Q: The target is a PemK family protein, with this sequence: MTESEPAFDDLERGHIVLAPDPFKSDTDITRPWVVVNNEHHPFDAQQYVVMGLTTQTWYDARVPLNDDDYSHRQAPRDSSIVPHAVASLQPQLITDYVCRVRDEPLDLAVEMLLAYLR

The starting binder is a nanobody: EVQLLESGGGEVQPGGSLRLSCAASGFTFDDYLMSWYRQAPGKQREWVSHIKYDGDTNYAESVKGRFTISRDNAKNTLYLQMSSLRAEDTAVYYCARLIPEGDYYERVWGQGTLVTVKP

Modelled complex:
């Protein structure tokens, strides 16, 4: 419990935040997103490339997260990364910081997204 | 049904203290982030502080060192201890919590309690 929460304009790869879903209009409804970009993003800290998280198990193309995947805290719910739910996110839309996840599941999620694009 | 009820607001002189309480009902407590927000007249609602399920806390810069958030899980109650109050702390204070729903979180609000710091 000794790590301070990052500012929303100072997020790094692996940070999980809550922000609205583009398909929802209610600003009181958010979902978790994980930052997957590194510092080479041309607008790092002003925009992030993020992937959505889900608790649903019917998504075949997901990367499940275990307690060991969190670097300092676990998410409050069992979650998986959904590589095809990719978006750009501005810090102004973020409402909460949740936790951080280690690189290995992120690397897998990025490889899965690349497979859809190449 | 989730319900949040704030209390403890009132009038206070600059430099004074108040403790706000938020009684919560209708849910199992341990998995939720709880927060305090405030809204001054004519301004947007702003975040003040939160406490996470694991006990970690955070505060807006404007209140750090003066406000303390805490919770009593046995009583299902959230607290905000406010000290060194200033005129700019005058606002309606709202308790809020995140409720998981599918892949989403919905923020649910109490009705608010007024804090007035007299000039």
């Amino acid at each position: 419990m000794t790590e301070s929460e990052p500012a929303f304009d100072d997020l790094e790869r692996g940070h999980i935040v809550l922000a609205p879903d583009p398909f929802k209009s209610d600003t009181d409804i958010t979902r978790p997103w994980v930052v997957v970009n590194n510092e080479h993003h041309p607008f790092d800290a002003q925009q992030y490339v993020v992937m959505g998280l889900t608790t649903q198990t019917w998504y075949d193309a997901r990367v499940p997260l275990n307690d060991d995947d969190y670097s300092h805290r676990q998410a409050p719910r069992d979650s998986s990364i959904v590589p095809h739910a990719v978006a750009s996110l501005q810090p102004q839309l973020i409402t909460d910081y949740v936790c951080r996840v280690r690189d290995e599941p992120l690397d897998l999620a990025v490889e899965m997204l690349l497979a859809y694009l190449r | 049904e989730v319900q949040l009820l704030e209390s403890g607001g009132g009038e206070v002189q600059p430099g004074g203290s108040l403790r706000l309480s938020c009684a919560a009902s209708g849910f199992t407590f341990d998995d939720y982030l709880m927060s305090w927000y405030r809204q001054a007249p004519g301004k947007q609602r702003e975040w003040v502080s939160h406490i996470k399920y694991d006990g970690d806390t955070n505060y807006a810069e404007s209140v750090k060192g003066r406000f303390t958030i805490s919770r009593d899980n046995a009583k299902n109650t959230l607290y905000l201890q406010m000290s060194s109050l200033r005129a700019e702390d005058t606002a309606v204070y709202y308790c809020a919590r995140l409720i998981p729903e599918g892949d989403y979180y919905e923020r649910v609000w109490g009705q608010g309690t007024l804090v007035t710091v007299k000039p």

A: The structures and the effects of each replacement are all computed predictions rather than measurements.

Q: Numbering sequentially along each chain, how does Lys52Pro + Asp56Ser in the binder compare with the start?

A: It probably underperforms the start, which remains the incumbent. In the binder's CDR2, Lys52 forms a salt bridge with target Glu5 and hydrogen bonds to the backbone of target Tyr97 and Val98, while Asp56 pairs with target Arg73. Neither proline nor serine keeps a lasting contact. Giving up these interactions with nothing in return may explain the drop.

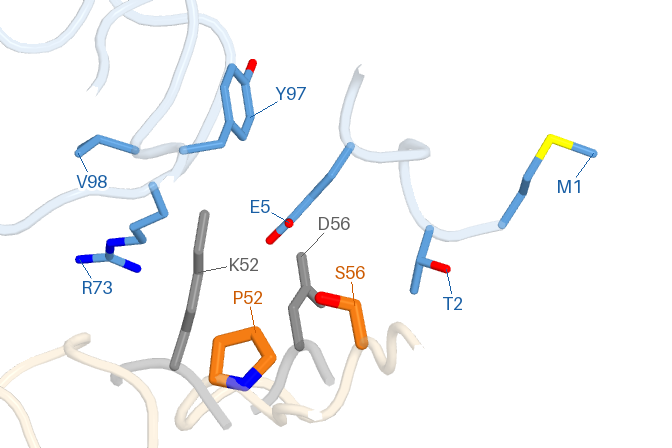
Lys52Pro + Asp56Ser is shown with old side chains in gray, new ones in orange, and target residues including Glu5, Arg73, Tyr97 and Val98 in blue. Each close-up shows one of several predicted models, with close polar atoms joined by dashes; the text counts only contacts that most of the models share.

Q: Would you rate Lys52Arg + Glu106Tyr as positive, negative or null for affinity?

A: Positive, most likely, and this becomes the incumbent. Arg52 keeps lysine's polar partners and also lies against target Arg73 and Val98, despite sharing Arg73's charge. In CDR3, Glu106 only grazes target Asp28 and Ile29, whereas Tyr106 rests on Ile29. The added packing at either site could be responsible.

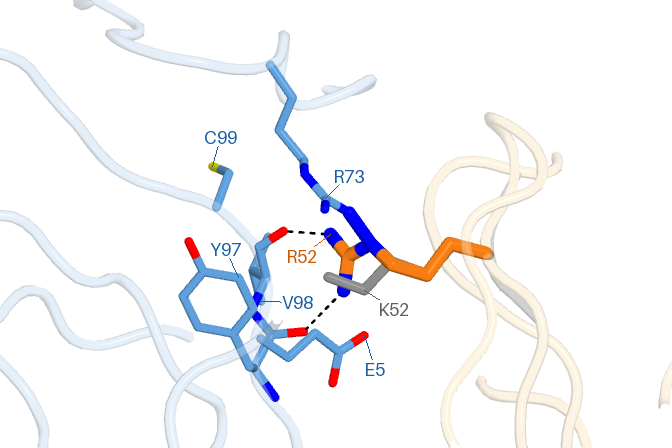
Lys52Arg is shown with target Glu5, Arg73, Tyr97 and Val98.

Q: In what direction, if any, would Leu33Trp + Tyr106Glu move binding?

A: Sharply downward, by prediction, so the incumbent stays. Leu33, in CDR1, just brushes target Asp96, and Tyr106 covers target Ile29. The variant cannot be placed reliably on the target, so there are no new contacts to explain the loss.

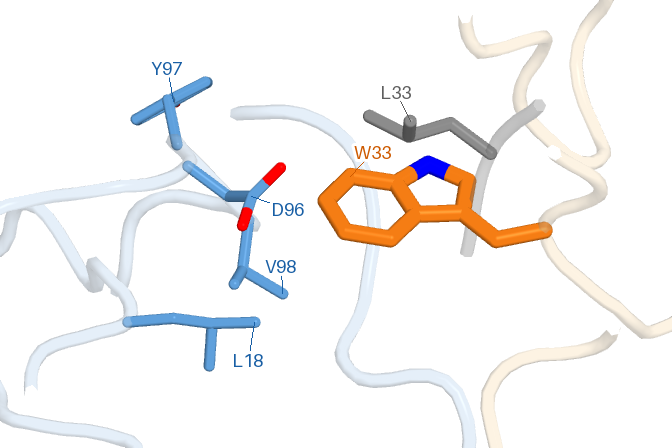
Leu33Trp is shown with target Leu18, Asp96, Tyr97 and Val98.

Q: Will Leu33Trp + Arg52Pro let the binder engage the target more strongly?

A: No, it is expected to bind about as strongly, and the incumbent is kept. Pro52 gives up arginine's bonds to target Glu5, Tyr97 and Val98 and hardly reaches target Arg73. However, Trp33 now leans on target Val98, and binder Asp103 gains a salt bridge with target Arg31. These gains may offset the losses.

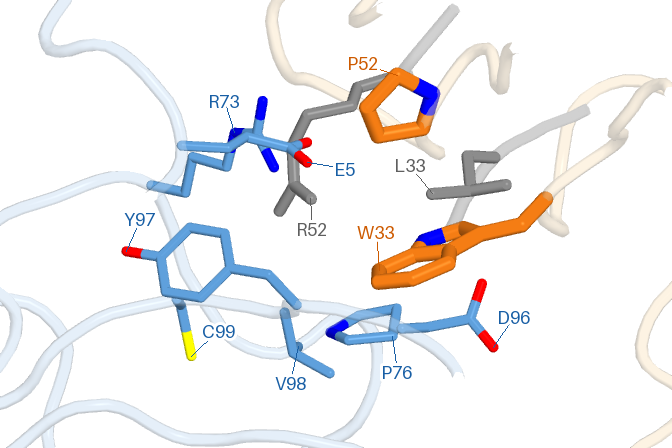
Leu33Trp + Arg52Pro is shown with target Glu5, Arg73, Asp96 and Val98.

Q: Is the interaction likely to be reinforced by Asn58Asp + Tyr106Glu?

A: Yes, reinforcement is predicted, and both replacements join Arg52 in the new incumbent. Asp58, in CDR2, sits against target Glu5 as asparagine does, but brings like charges together, which hardly explains a gain. Glu106 retains the contact with target Ile29. The benefit may come from how CDR3 settles: binder Tyr104 now meets target Thr30, and binder Arg107 gains a backbone-to-backbone hydrogen bond with target Asp28.

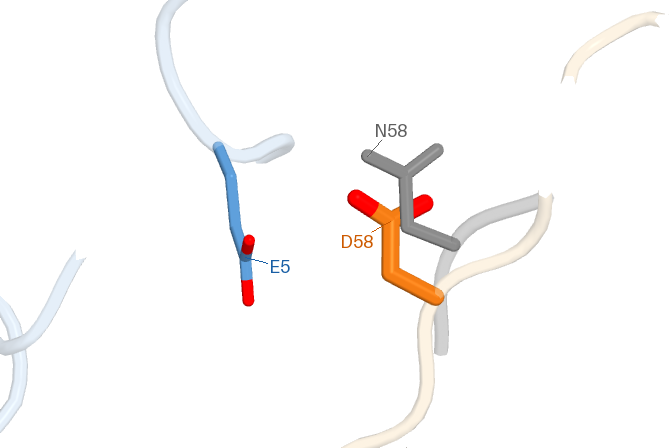
Asn58Asp is shown beside target Glu5.

Q: Before I put Phe29Asp + Leu33Trp + Arg52Pro + Asp56Lys on the order sheet, does it hurt binding?

A: No, it is predicted to help, and all four replacements pass into the incumbent. Binder position 29, in CDR1, has no persistent contact either way. Trp33 reaches target Pro76 and Val98, well beyond leucine's light touch on target Asp96. Pro52 stays against target Arg73 without arginine's like charge, though the hydrogen bond to target Val98 goes. Lys56 forfeits aspartate's salt bridge to target Arg73 and finds no other partner.

Elsewhere, binder Tyr32 gains packing on target Arg77, and binder Tyr53 on target Arg73 and Gln74, while binder Asp58 and Tyr104 ease off target Glu5 and Lys24, respectively. Better aromatic packing along the target's Arg73 to Arg77 loop plausibly outweighs the losses, but no single replacement can take the credit.

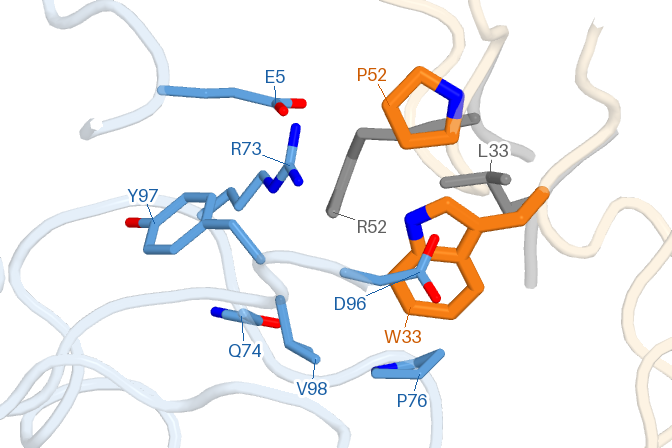
Leu33Trp + Arg52Pro is shown with target Arg73, Gln74, Pro76 and Val98.

Q: How does Asp29Phe + Pro52Lys + Tyr53Thr + Lys56Glu compare with the incumbent?

A: It probably underperforms by a wide margin and is set aside. In the incumbent, Asp29 and Lys56 make no lasting contact, and Pro52 touches target Arg73. Tyr53, in CDR2, lies along target Arg73, Gln74, Ala75, Pro76 and Val98, hydrogen bonding to the backbone of Gln74 and Val98. Threonine seems too short to do that, but with no dependable model of the complex, the cause stays uncertain.

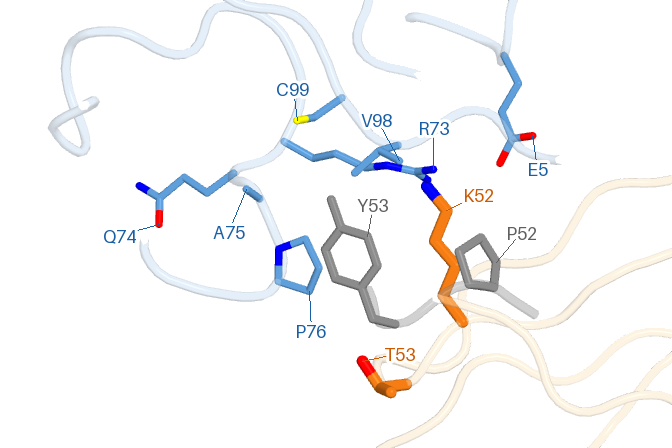
Pro52Lys + Tyr53Thr is laid onto the incumbent's pose beside target Glu5, Arg73, Gln74, Pro76 and Val98.

Q: Is Pro52Arg + Tyr53Arg positive, negative or null for affinity?

A: Strongly negative, most likely, so the incumbent holds. Arg52 recovers its bonds to target Glu5, Tyr97 and Val98, but Arg53 keeps none of tyrosine's contacts. Binder Asp54 loses its salt bridge to target Arg73, which now has the binder's positive Arg52 and Lys56 nearby. Both the missing ring and the crowded charges may contribute.

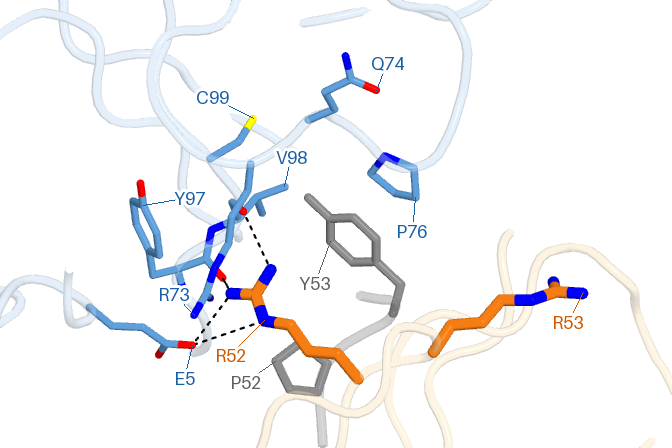
Pro52Arg + Tyr53Arg is shown with target Glu5, Arg73, Gln74, Tyr97 and Val98.

Q: Which way, if any, would Tyr53His + Pro100Glu move binding?

A: Far downward in the prediction, and the incumbent is unchanged. His53 merely skims target Pro76. In CDR3, Glu100 preserves proline's packing on target Arg77 and adds a salt bridge, but binder Gly102 loses its backbone hydrogen bond to that arginine, and binder Tyr32 leaves target Pro76 and Arg77. A new charge pair apparently cannot make up for a looser fit on this loop.

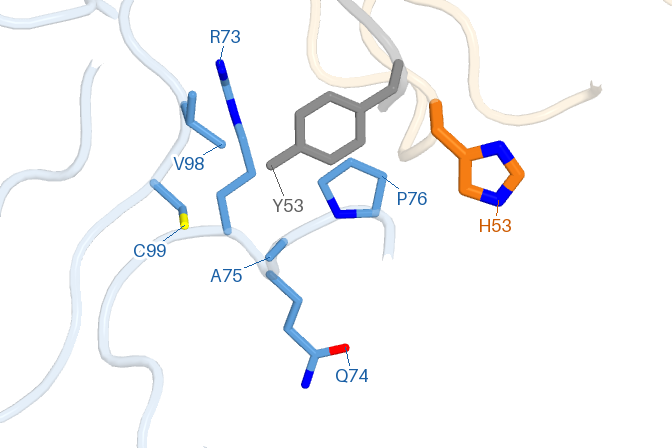
Tyr53His is shown with target Arg73, Gln74, Ala75, Pro76 and Val98.

Q: Will Tyr53Ser + Glu106Tyr make the binder engage more strongly?

A: No, it is modelled as binding much less strongly and is not kept. Ser53 has a hydroxyl but lacks tyrosine's reach, and it holds on to nothing. Tyr106 touches target Ile29 as glutamate does, while binder Arg107 loses its packing on target Asp28. Since Tyr106 appears in an earlier incumbent, position 53 is the likelier cause.

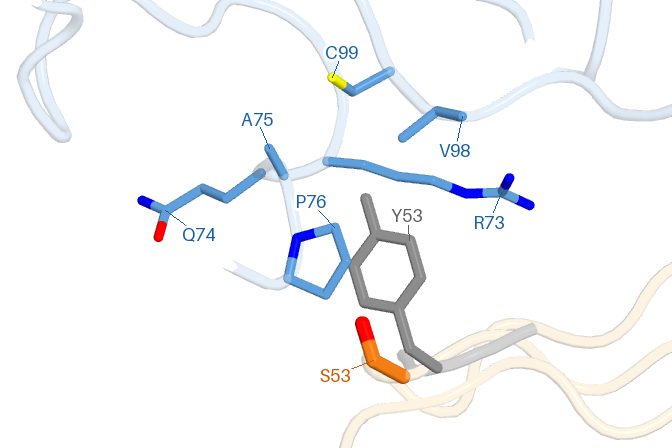
Tyr53Ser is shown with target Arg73 through Pro76 and Val98.

Q: Is Tyr53Asp + Glu106Tyr likely to reinforce the interaction?

A: No, it is predicted to undermine it severely, and the incumbent stays. Asp53 makes no stable contact, Tyr106 again rests on target Ile29, and binder Arg107 again stops packing against target Asp28. A short acid seems no more able than serine to stand in for a broad ring over target Pro76 and Val98.

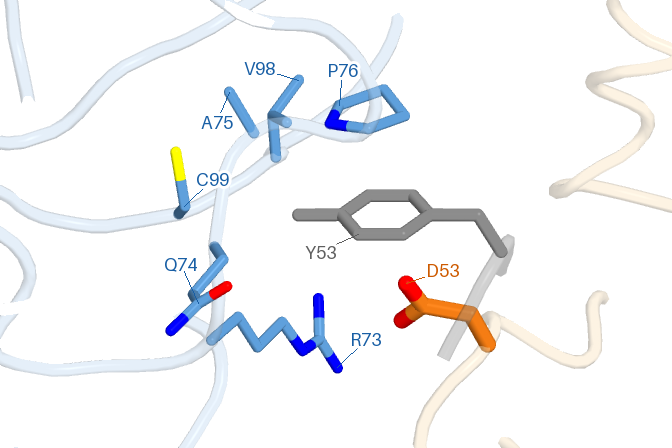
Tyr53Asp is shown with target Gln74, Ala75, Pro76 and Val98.

Q: Before I order Tyr53Phe + Arg107Asn, does it hurt binding?

A: Yes, predicted binding suffers greatly, so neither replacement is kept. Phenylalanine retains the ring but lacks the hydroxyl that presumably bonds to the backbone of target Gln74 and Val98. Asparagine removes the charge of Arg107, a CDR3 residue that pairs with target Asp96 and lies along target Asp28. Either loss could matter, and the variant has no trustworthy bound arrangement to help tell them apart.

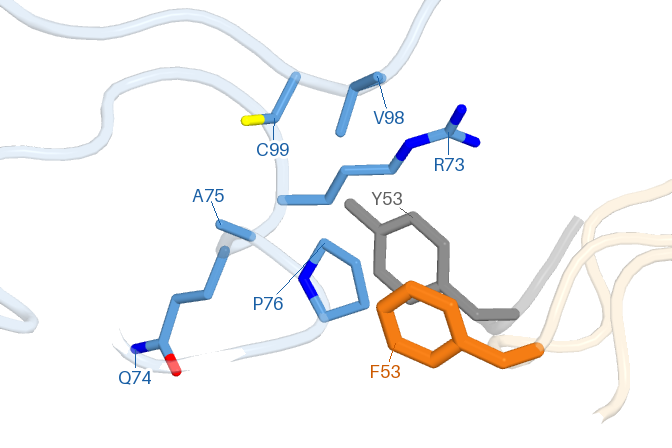
Tyr53Phe is laid onto the incumbent's pose beside target Arg73, Gln74, Pro76 and Val98.

Q: How would you evaluate Asp58Tyr + Glu106Phe against the incumbent?

A: It probably falls far short, and the incumbent remains. Tyr58 removes the like charge near target Glu5, lies against target Glu3, Glu5 and Arg73, and hydrogen bonds to that arginine. Phe106 keeps the contact with target Ile29, and binder Gly102 gains hydrogen bonds to target Thr54 and Thr55. Against that, binder Tyr32 leaves target Pro76 and Arg77, and binder Tyr53 leaves target Arg73. Those losses may matter, but the contacts do not readily explain so large a drop.

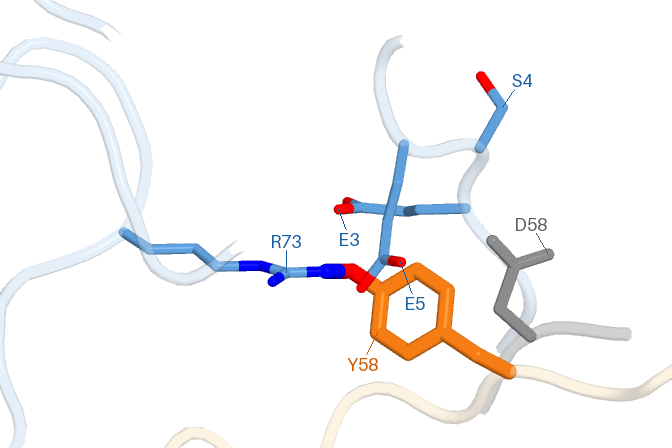
Asp58Tyr is shown with target Glu3, Ser4, Glu5 and Arg73.

Q: Does Tyr105Val + Glu106Ala rate as positive, negative or null for affinity?

A: Very negative, most likely, so it is not carried forward. In CDR3, Val105 keeps the backbone pairing with target Thr30 but loses tyrosine's contact with target Leu18, and Ala106 no longer reaches target Ile29. The binder shifts, its Tyr32 coming off target Arg77 and its Pro52 and Tyr53 off target Arg73. This trial suggests that backbone pairing needs side-chain packing to hold the binder in place.

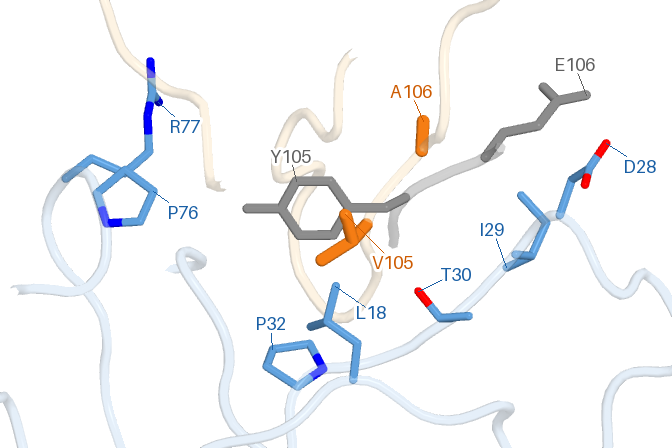
Tyr105Val + Glu106Ala is shown with target Leu18, Ile29, Thr30 and Pro32.

Q: In what direction, if any, would Trp33Leu + Tyr53Lys + Pro100Ala + Glu106Tyr take binding?

A: Steeply downward, as computed, leaving the incumbent in place. Leu33 trades tryptophan's packing on target Pro76 and Val98 for a faint touch on target Asp96. Lys53 has no regular partner, Ala100 scarcely meets target Arg77, and Tyr106 stays on target Ile29. The binder shifts, plausibly because several supports along the target's Arg73 to Arg77 loop vanish together.

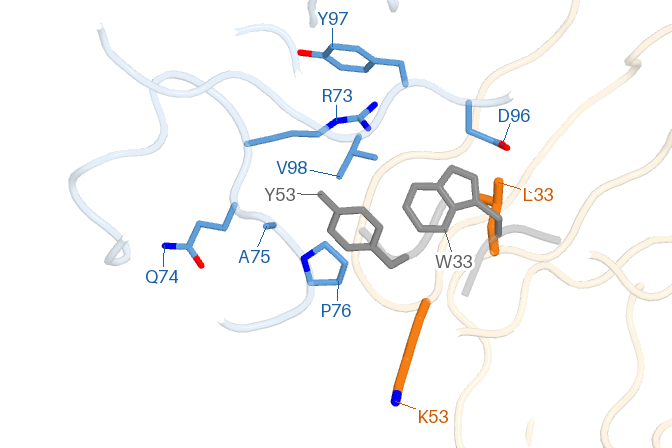
Trp33Leu + Tyr53Lys is shown with target Arg73, Pro76, Asp96 and Val98.

Q: Will Gly102Trp + Asp103Thr let the binder engage more strongly?

A: No, far weaker binding is expected, and the incumbent stands. In CDR3, the backbone of Gly102 hydrogen bonds to target Arg77, and Asp103 bonds to target Thr54 and Thr55. Tryptophan may not fit where glycine does, and threonine may not reproduce aspartate's bonds. Both ideas are tentative, since the variant's position on the target is unresolved.

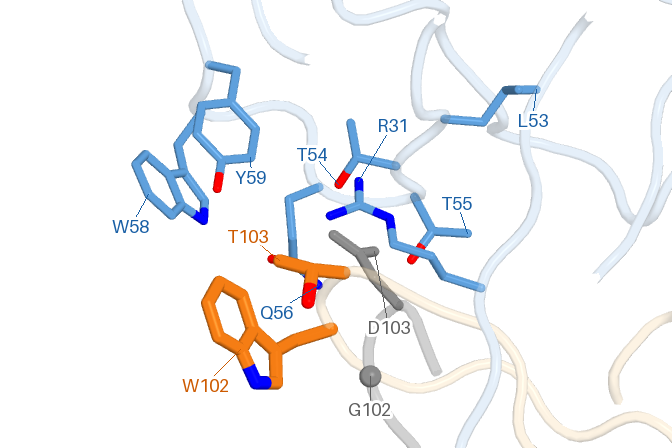
Gly102Trp + Asp103Thr is shown with target Arg31, Thr54, Thr55 and Gln56.

Q: Which design ranks best overall?

A: The one carrying Phe29Asp + Leu33Trp + Lys52Pro + Asp56Lys + Asn58Asp relative to the start. It is predicted to bind far better than the start, with a confidently modelled interface.

Its sequence is: EVQLLESGGGEVQPGGSLRLSCAASGFTDDDYWMSWYRQAPGKQREWVSHIPYDGKTDYAESVKGRFTISRDNAKNTLYLQMSSLRAEDTAVYYCARLIPEGDYYERVWGQGTLVTVKP

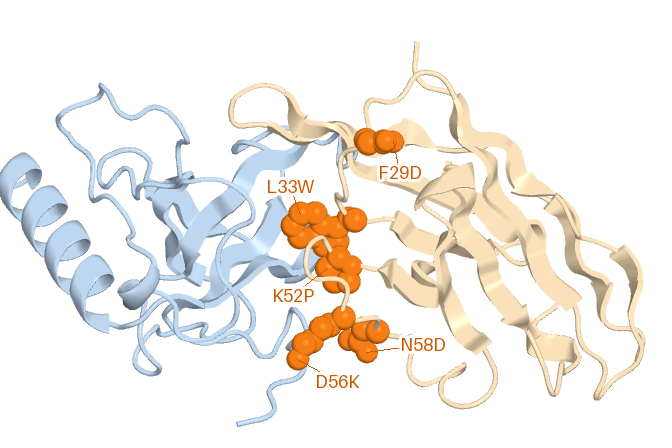
The whole final complex is shown with the target in pale blue, the binder in pale orange, and side chains that differ from the start as orange spheres.

Q: What does this target want from a binder?

A: The predictions favor close packing on the target's Arg73 to Arg77 loop and neighboring Val98. The binder supplies it with aromatic Tyr32, Trp33 and Tyr53 and compact Pro52 and Pro100, while its acidic Asp54 pairs with target Arg73. Tyrosine at 53, offering both a ring and a hydroxyl, has the most support: every trial replacing it ranks far worse, although each also changes something else. Trp33 appears to depend on context, faring well only in variants that also have Pro52.

In the binder's CDR3, the predictions favor keeping small Gly102, Asp103 for hydrogen bonds to target Thr54 and Thr55, and aromatic Tyr104 against target Asp21 and Arg31. They also favor bulky Tyr105 on target Leu18 and positive Arg107 beside target Asp96, with backbone pairing to target Thr30 and Asp28. At binder position 106, either glutamate or tyrosine can reach target Ile29.

They argue against shrinking the contacting aromatics, gathering positive charge around target Arg73, or accepting a new salt bridge or hydrogen bond at the cost of packing on that loop.